# Fitting a nanobody to a Thermococcus LSM protein

A lysine on one of the target's β-strands takes hydrogen bonds from two different loops of the starting nanobody. Near it lies a patch of valines and isoleucines. The target is an LSM domain-containing protein from Thermococcus.

Target sequence: MGLIQFRRLWGEKVIVERKNRDVVVGTLSGEDGMFIYLENGQLIRENQTIEVPTAIISKKSISMLRVAKNDS

Starting nanobody: QVQLQESGGGLVQPGGSLRLSCAASGSTFRPNSMGWYRQDPGKGRELVALINLNGNTNYAGSVKGRFTISRDNAKNTVYLEMSSLKPEDTAVYYCNALLIRSARDIRQFWGQGTQVTVSS

This is the structural model for those sequences.
Amino acid sequence: MGLIQFRRLWGEKVIVERKNRDVVVGTLSGEDGMFIYLENGQLIRENQTIEVPTAIISKKSISMLRVAKNDS
Amino acid sequence: QVQLQESGGGLVQPGGSLRLSCAASGSTFRPNSMGWYRQDPGKGRELVALINLNGNTNYAGSVKGRFTISRDNAKNTVYLEMSSLKPEDTAVYYCNALLIRSARDIRQFWGQGTQVTVSS
């Protein structure tokens, strides 16, 4: 998982679940070989959302990454 | 069910100004972030500006200094004030809202889009 490239998703709002069960939501602004970068990130814990203006997430720590689902 | 209602698009000359508005309705929660994306002909949707509940903003480099995003949390409405408009800003502008109810209930909503045309 940690070595997958996500270039097609740059600019998309993504939901990242990490192996430790943390969830971070933000705009995927870029990546390098080891990390992805989210802007306007929000770390979601039980009953709180914590603002993380720039989230730097190790690719190896990711258990799932998806685009935020469109609802209408 | 959240619905986004956009307004304010139109035709403007280069150097002109427009103000876009987008109101979110039908939600029992305030959206955690709201913002604007635009779609150029032949390209995918690109981020223009985002604003979260506490007022933190993010802008595309191409609009920084010319566009200003703001939010009225009581009305769940986001505004994009566009100035010094260029032909390159011509696009359909889409409002976006992110609603976080829990770690397992995160939803994103889009408006129908409003056309902005900057004619040289």
């Amino acid at each position: 998982m940690g070595l997958i490239q996500f270039r097609r998703l740059w600019g998309e709002k993504v939901i990242v679940e990490r192996k430790n069960r943390d969830v971070v939501v933000g705009t995927l602004s870029g990546e390098d070989g080891m990390f992805i970068y989210l802007e306007n990130g929000q770390l979601i814990r039980e009953n709180q959302t914590i603002e993380v203006p720039t989230a730097i997430i190790s690719k190896k720590s990711i258990s799932m990454l998806r685009v935020a689902k469109n609802d209408s | 069910q959240v619905q986004l209602q956009e307004s304010g698009g139109g035709l403007v000359q280069p150097g002109g100004s427009l103000r876009l508005s987008c109101a979110a309705s039908g939600s029992t929660f305030r959206p955690n972030s709201m913002g604007w994306y635009r779609q150029d002909p032949g390209k995918g949707r690109e981020l223009v500006a985002l604003i979260n509940l506490n007022g933190n903003t993010n802008y595309a480099g191409s609009v920084k200094g010319r566009f200003t995003i703001s939010r009225d949390n009581a009305k769940n409405t986001v505004y994009l004030e566009m100035s010094s408009l260029k032909p390159e800003d011509t696009a359909v502008y889409y409002c976006n809202a992110l609603l976080i109810r829990s770690a397992r209930d995160i939803r994103q909503f889009w408006g129908q889009g409003t056309q902005v045309t900057v004619s040289s």

All structures and binding changes here are computed, and none has been checked by measurement. Numbering is sequential along each chain. Replacements are always in the binder, and "the parent" is the best design so far.

## CDR2 and the hydrophobic patch

The variant with p.Asn56Tyr and p.Ala103Lys gains predicted affinity and becomes the parent. In CDR2, Asn56 only grazes target Glu51 and Pro53, whereas tyrosine rests against Pro53, a common partner for aromatic rings. In CDR3, Lys103 keeps alanine's contact with target Val23, reaches Ile44 and hydrogen bonds to the Arg21 backbone. Either replacement could supply the gain.

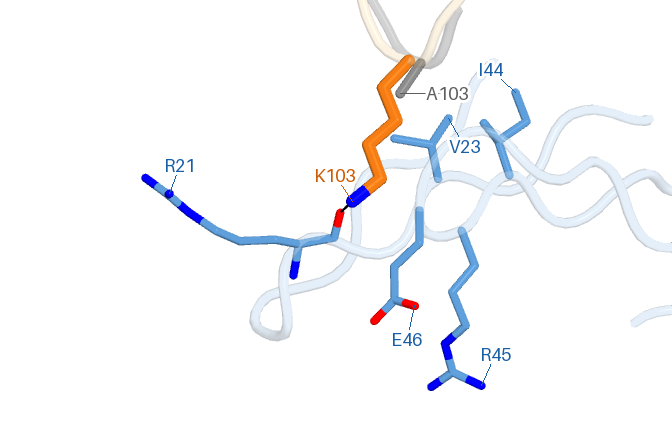
The p.Ala103Lys replacement near target Arg21, Val23 and Ile44, with the old side chain gray, the new one orange and target residues blue. These views use one predicted model apiece and draw its polar contacts as dashes; the description keeps to bonds found in a majority of the models.

Engineered into the parent, p.Asn96Phe and p.Ile106Ala greatly loosen predicted binding, and no reliable pose emerges. Both sit in CDR3. Phenylalanine cannot make Asn96's hydrogen bond to target Lys13, the lysine mentioned above, and alanine offers little to replace Ile106's packing against target Ile15, Val25 and Ile44.

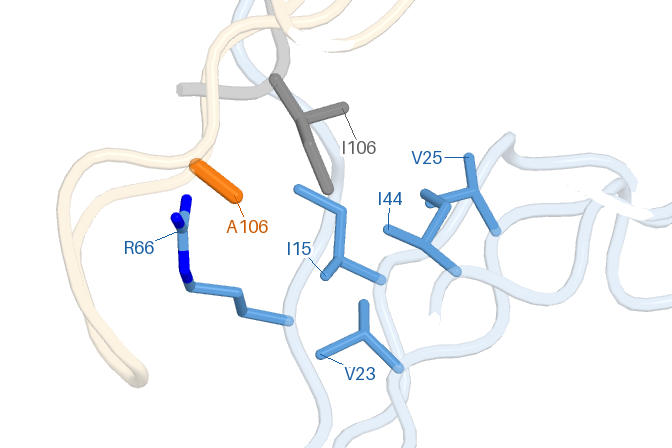
The p.Ile106Ala replacement beside target Ile15, Val25 and Ile44.

On its own, p.Asn54Ser makes predicted binding stronger and is carried forward. Asn54 now only brushes target Glu51, while serine hydrogen bonds to it through both side chain and backbone. Binder Leu53 adds a backbone bond to Glu51, and binder Asn52 moves its bond from Glu51 to target Asn40. The smaller side chain probably lets CDR2 settle around the carboxylate.

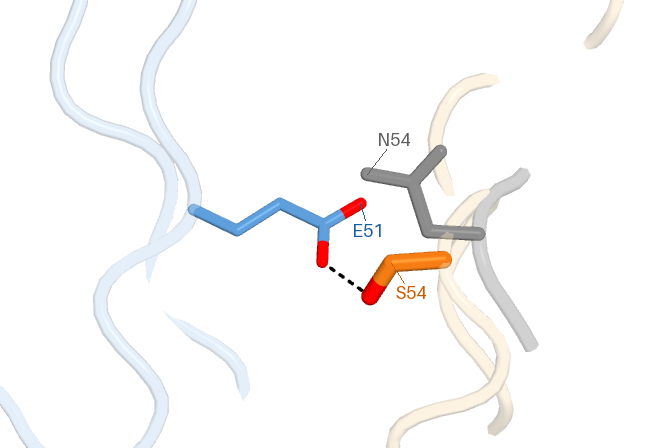
The p.Asn54Ser replacement beside target Glu51.

For p.Asn52Asp with p.Tyr56Gly, the computed verdict is strongly detrimental, with no dependable pose. The parent's Asn52 hydrogen bonds to target Asn40 and Gln42 and lies against Glu51, which could repel an aspartate. Glycine also removes the ring that covers target Pro53.

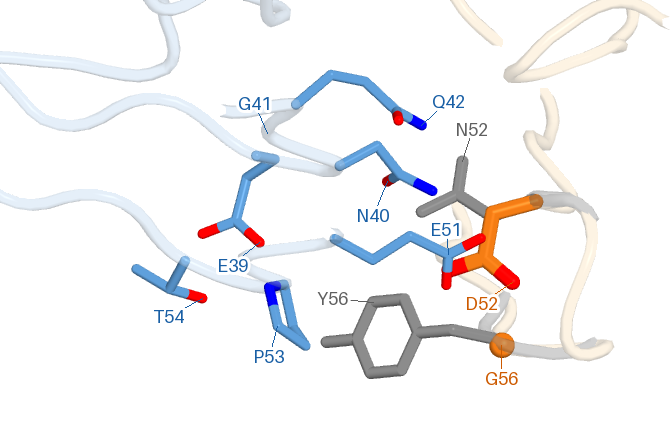
The p.Asn52Asp and p.Tyr56Gly replacements, laid onto the parent's pose, near target Asn40, Gln42, Glu51 and Pro53.

With p.Tyr56Asn, p.Leu98Val and p.Lys103Tyr, the modelled binder appears to bind far less tightly. Asn56 still touches target Pro53. In CDR3, the shorter Val98 keeps target Lys13 but loses Val25, and Tyr103 gives up the Arg21 backbone bond and Val23, only skimming Ile44 and Arg66. Thinner coverage of the hydrophobic patch is a plausible cause.

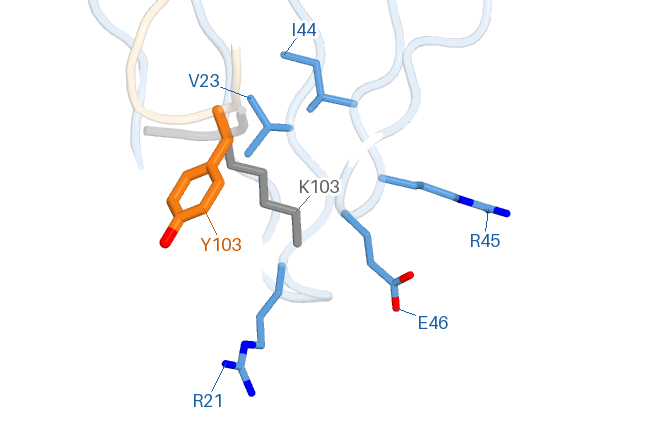
The p.Lys103Tyr replacement near target Arg21, Val23 and Ile44.

The combination of p.Leu50Tyr, p.Asn96Ile and p.Ile106Leu is likely a major predicted setback, and its pose is uncertain. Tyrosine adds bulk where Leu50 meets target Asn40, Ile96 cannot bond to target Lys13 through its side chain, and leucine moves the branch point of the residue covering the patch. Their effects cannot be separated.

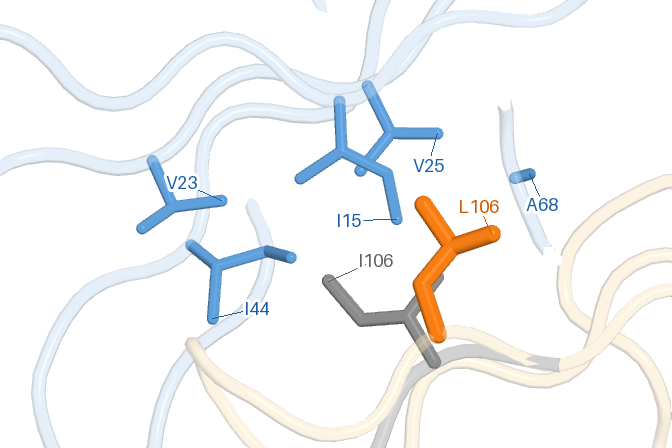
The p.Ile106Leu replacement, laid onto the parent's pose, near target Ile15, Val25 and Ile44.

The p.Ile106Pro variant loses predicted affinity, so the parent stays. Proline still packs against target Ile15 and Val25 but misses Ile44. This single replacement suggests that isoleucine's reach across all three matters, although proline also constrains the backbone.

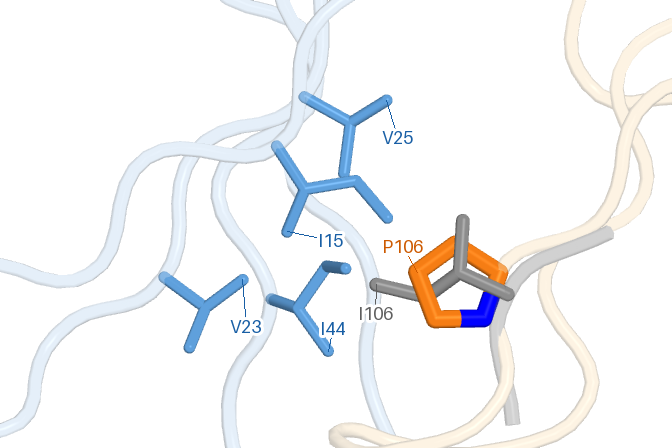
The p.Ile106Pro replacement among target Ile15, Val25 and Ile44.

## The CDR3 base and its flanking contacts

Engineered into the parent, p.Arg107Phe and p.Gln108Asn tighten predicted binding, and both are kept. Arg107 forms a salt bridge with target Asp71, while phenylalanine finds no stable partner. Gln108 touches target Lys13 and hydrogen bonds along the stretch from Ala68 to Asp71, while asparagine only packs against Ala68. These contacts do not explain the gain.

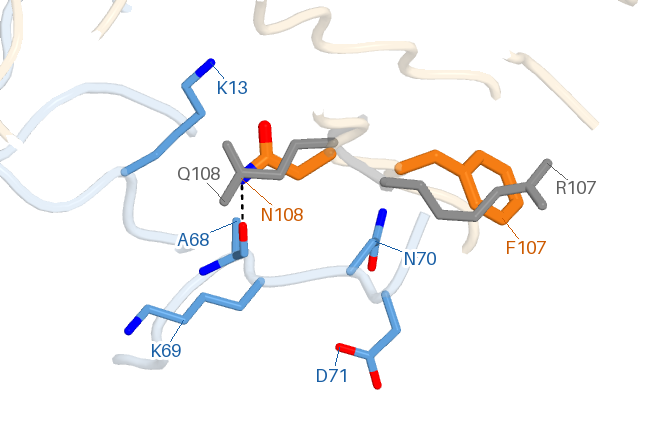
The p.Gln108Asn and p.Arg107Phe replacements near target Lys13, Ala68 and Asp71.

Together, p.Ser54Tyr and p.Ile106Arg make predicted binding much weaker, leaving no trustworthy pose. A large ring replaces the small hydroxyl side chain bonded to target Glu51, and a charged group replaces the isoleucine on the hydrophobic patch. Either could upset the fit.

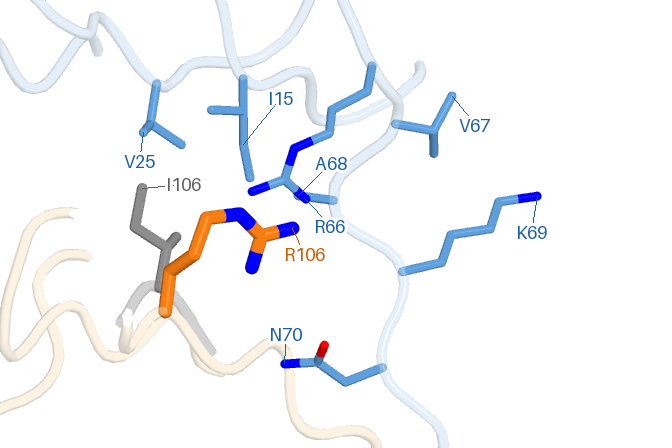
The p.Ile106Arg replacement, laid onto the parent's pose, near target Ile15, Val25 and Arg66.

For p.Asn52Ile, p.Leu53His and p.Asn108Ile, the computed verdict is heavily detrimental, and the binder cannot be placed with confidence. Isoleucine lacks the amide with which Asn52 bonds to target Asn40 and Glu51, which may be the cost. The parent's Leu53 has only slight contact with Glu51 and its Asn108 rests on target Ala68, but neither change can be cleared.

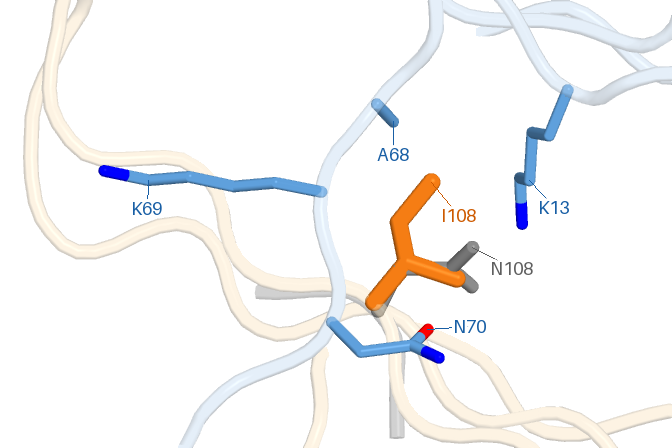
The p.Asn108Ile replacement near target Lys13 and Ala68.

With p.Leu53His and p.Lys103Glu, the modelled binder appears to bind much less tightly, again without a settled pose. Leu53 hardly meets target Glu51, whereas Lys103 lies along target Val23, Ile44 and Arg45 and bonds to the Arg21 backbone. Glutamate cannot donate that bond and brings negative charge near target Asp22 and Glu46. The histidine, present in both failed combinations, may also contribute.

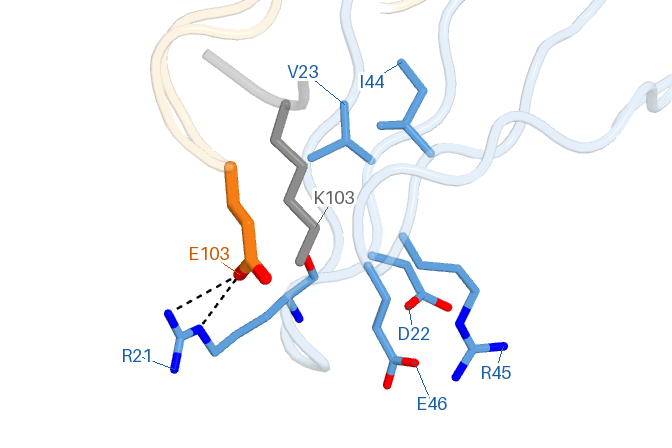
The p.Lys103Glu replacement near target Arg21, Asp22, Val23 and Glu46.

The CDR2 set p.Ser54Asn, p.Tyr56Ser and p.Asn58Lys is likely a large predicted setback. Asn54 bonds to target Glu51 but drops serine's backbone bond. Ser56 also bonds to Glu51, giving up tyrosine's packing on target Asn40 and Pro53. Lys58 loses asparagine's bond to Asn40 and scarcely reaches target Glu39, so the opposite charges form no salt bridge.

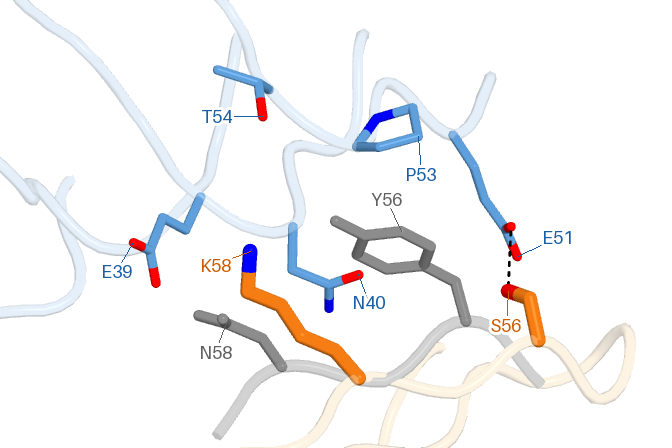
The p.Tyr56Ser and p.Asn58Lys replacements near target Glu39, Asn40, Glu51 and Pro53.

## Around target Lys13

The variant with p.Pro31Leu, p.Asn96Thr and p.Phe107Arg gains predicted affinity and becomes the parent. Position 31 in CDR1 has no steady target contact either way. Thr96 keeps the hydrogen bond to target Lys13 and adds packing, as suits a residue with both a hydroxyl and a methyl group. The restored Arg107 lies against target Asp71. Binder Tyr37, in the framework, gains bonds to target Thr27 and the Gly11 backbone, while CDR2 gives up some contact with Asn40. No single replacement can take the credit.

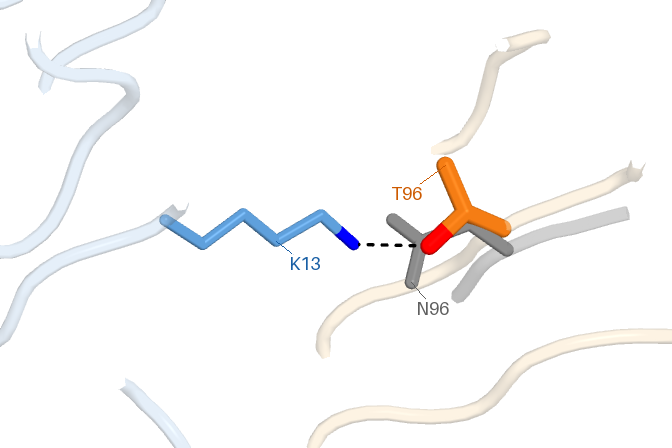
The p.Asn96Thr replacement beside target Lys13.

Engineered into this parent, p.Asn52Gln, p.Lys103Pro and p.Asn108Asp sharply loosen predicted binding. Gln52 shifts its hydrogen bonding from target Glu51 to Asn40 and Gly41. Pro103 retains the packing but loses the target Arg21 backbone bond. The parent's Asn108 now bonds to target Lys13 and the backbones of Lys69 and Asp71. Aspartate makes a salt bridge with Lys13 but loses the Lys69 bond, and the new charge pair evidently does not rescue the combination.

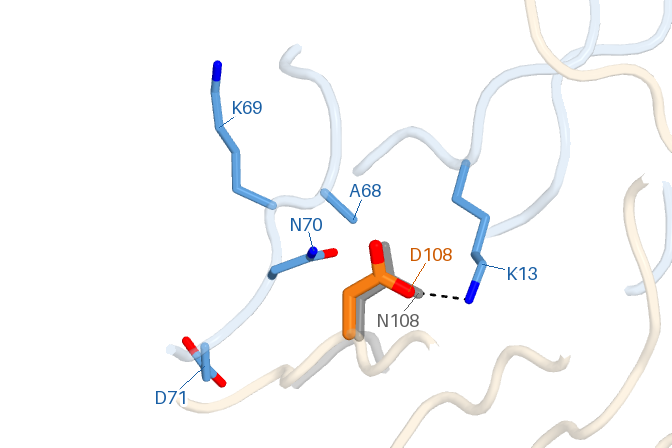
The p.Asn108Asp replacement near target Lys13, Lys69 and Asp71.

Together, p.Thr96Asn, p.Arg107Ser and p.Asn108Leu make predicted binding far weaker. Ser107 gains a hydrogen bond to target Asp71, and Leu108 keeps backbone pairing with target Lys69 and Asp71. However, leucine cannot bond to target Lys13, Asn96 only grazes it, and binder Tyr37 loses both its bonds. Leaving the lysine short of polar partners may be costly.

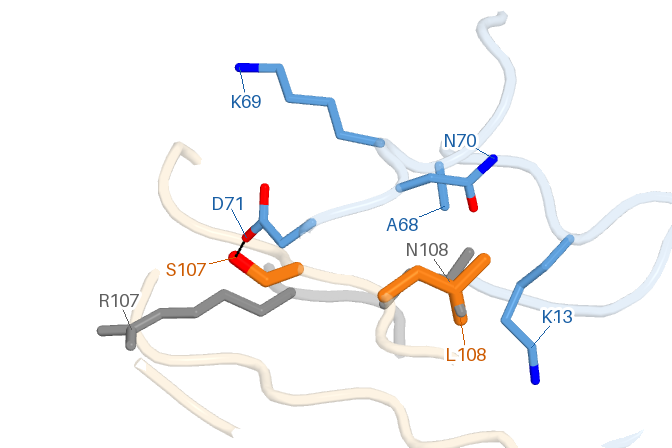
The p.Asn108Leu and p.Arg107Ser replacements near target Lys13, Lys69 and Asp71.

For p.Tyr56Asn, p.Thr96Asn and p.Asn108Asp, the computed verdict is strongly detrimental. Asn56 trades packing on target Pro53 for a bond to Glu51, and Asn96 bonds to target Lys13 without threonine's packing. Asp108 again forms a salt bridge with Lys13 but loses the bonds to target Lys69 and Asp71. Binder Ser33, Tyr37 and Leu53 each lose a bond too, suggesting a broadly poorer fit.

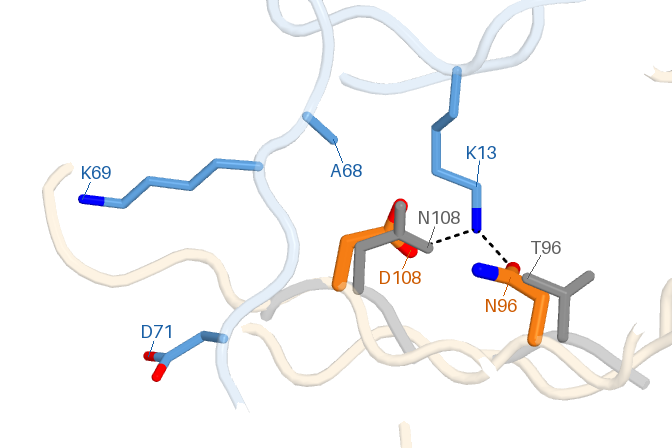
The p.Asn108Asp and p.Thr96Asn replacements near target Lys13, Lys69 and Asp71.

## The whole interface

The best design carries p.Pro31Leu, p.Asn54Ser, p.Asn56Tyr, p.Asn96Thr, p.Ala103Lys and p.Gln108Asn, with Arg107 back as it began. It is predicted to bind far better than the starting nanobody, with a confidently modelled interface.

Final nanobody: QVQLQESGGGLVQPGGSLRLSCAASGSTFRLNSMGWYRQDPGKGRELVALINLSGYTNYAGSVKGRFTISRDNAKNTVYLEMSSLKPEDTAVYYCTALLIRSKRDIRNFWGQGTQVTVSS

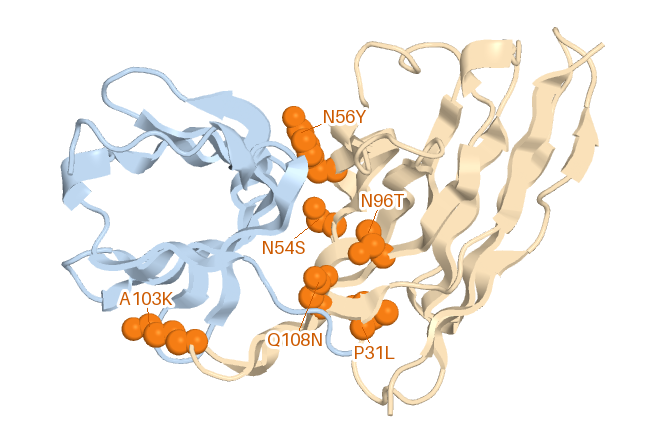
The final complex, with the target pale blue, the binder pale orange and side chains that differ from the start as orange spheres.

The predictions favor aliphatic cover over target Ile15, Val23, Val25 and Ile44, supplied by binder Leu98, Ile100, Ile106 and the stem of Lys103, which also bonds to the target Arg21 backbone. Around target Lys13 they favor neutral polar partners, binder Thr96 and Asn108, with the CDR3 base following the target backbone from Lys69 to Asp71. In CDR2 they favor small hydrogen bond donors at 52 and 54 for target Glu51, tyrosine at 56 against Pro53, and asparagine at 58 for Glu39 and Asn40.

The clearest isolated evidence supports Ser54 over asparagine and Ile106 over proline. The other cautions come from combined replacements: the predictions disfavor acidic residues at binder 52, 103 and 108, purely hydrophobic ones at 96 and 108, bulk at 54, and shrinking or charging position 106. An added salt bridge alone is a poor reason to expect tighter binding here.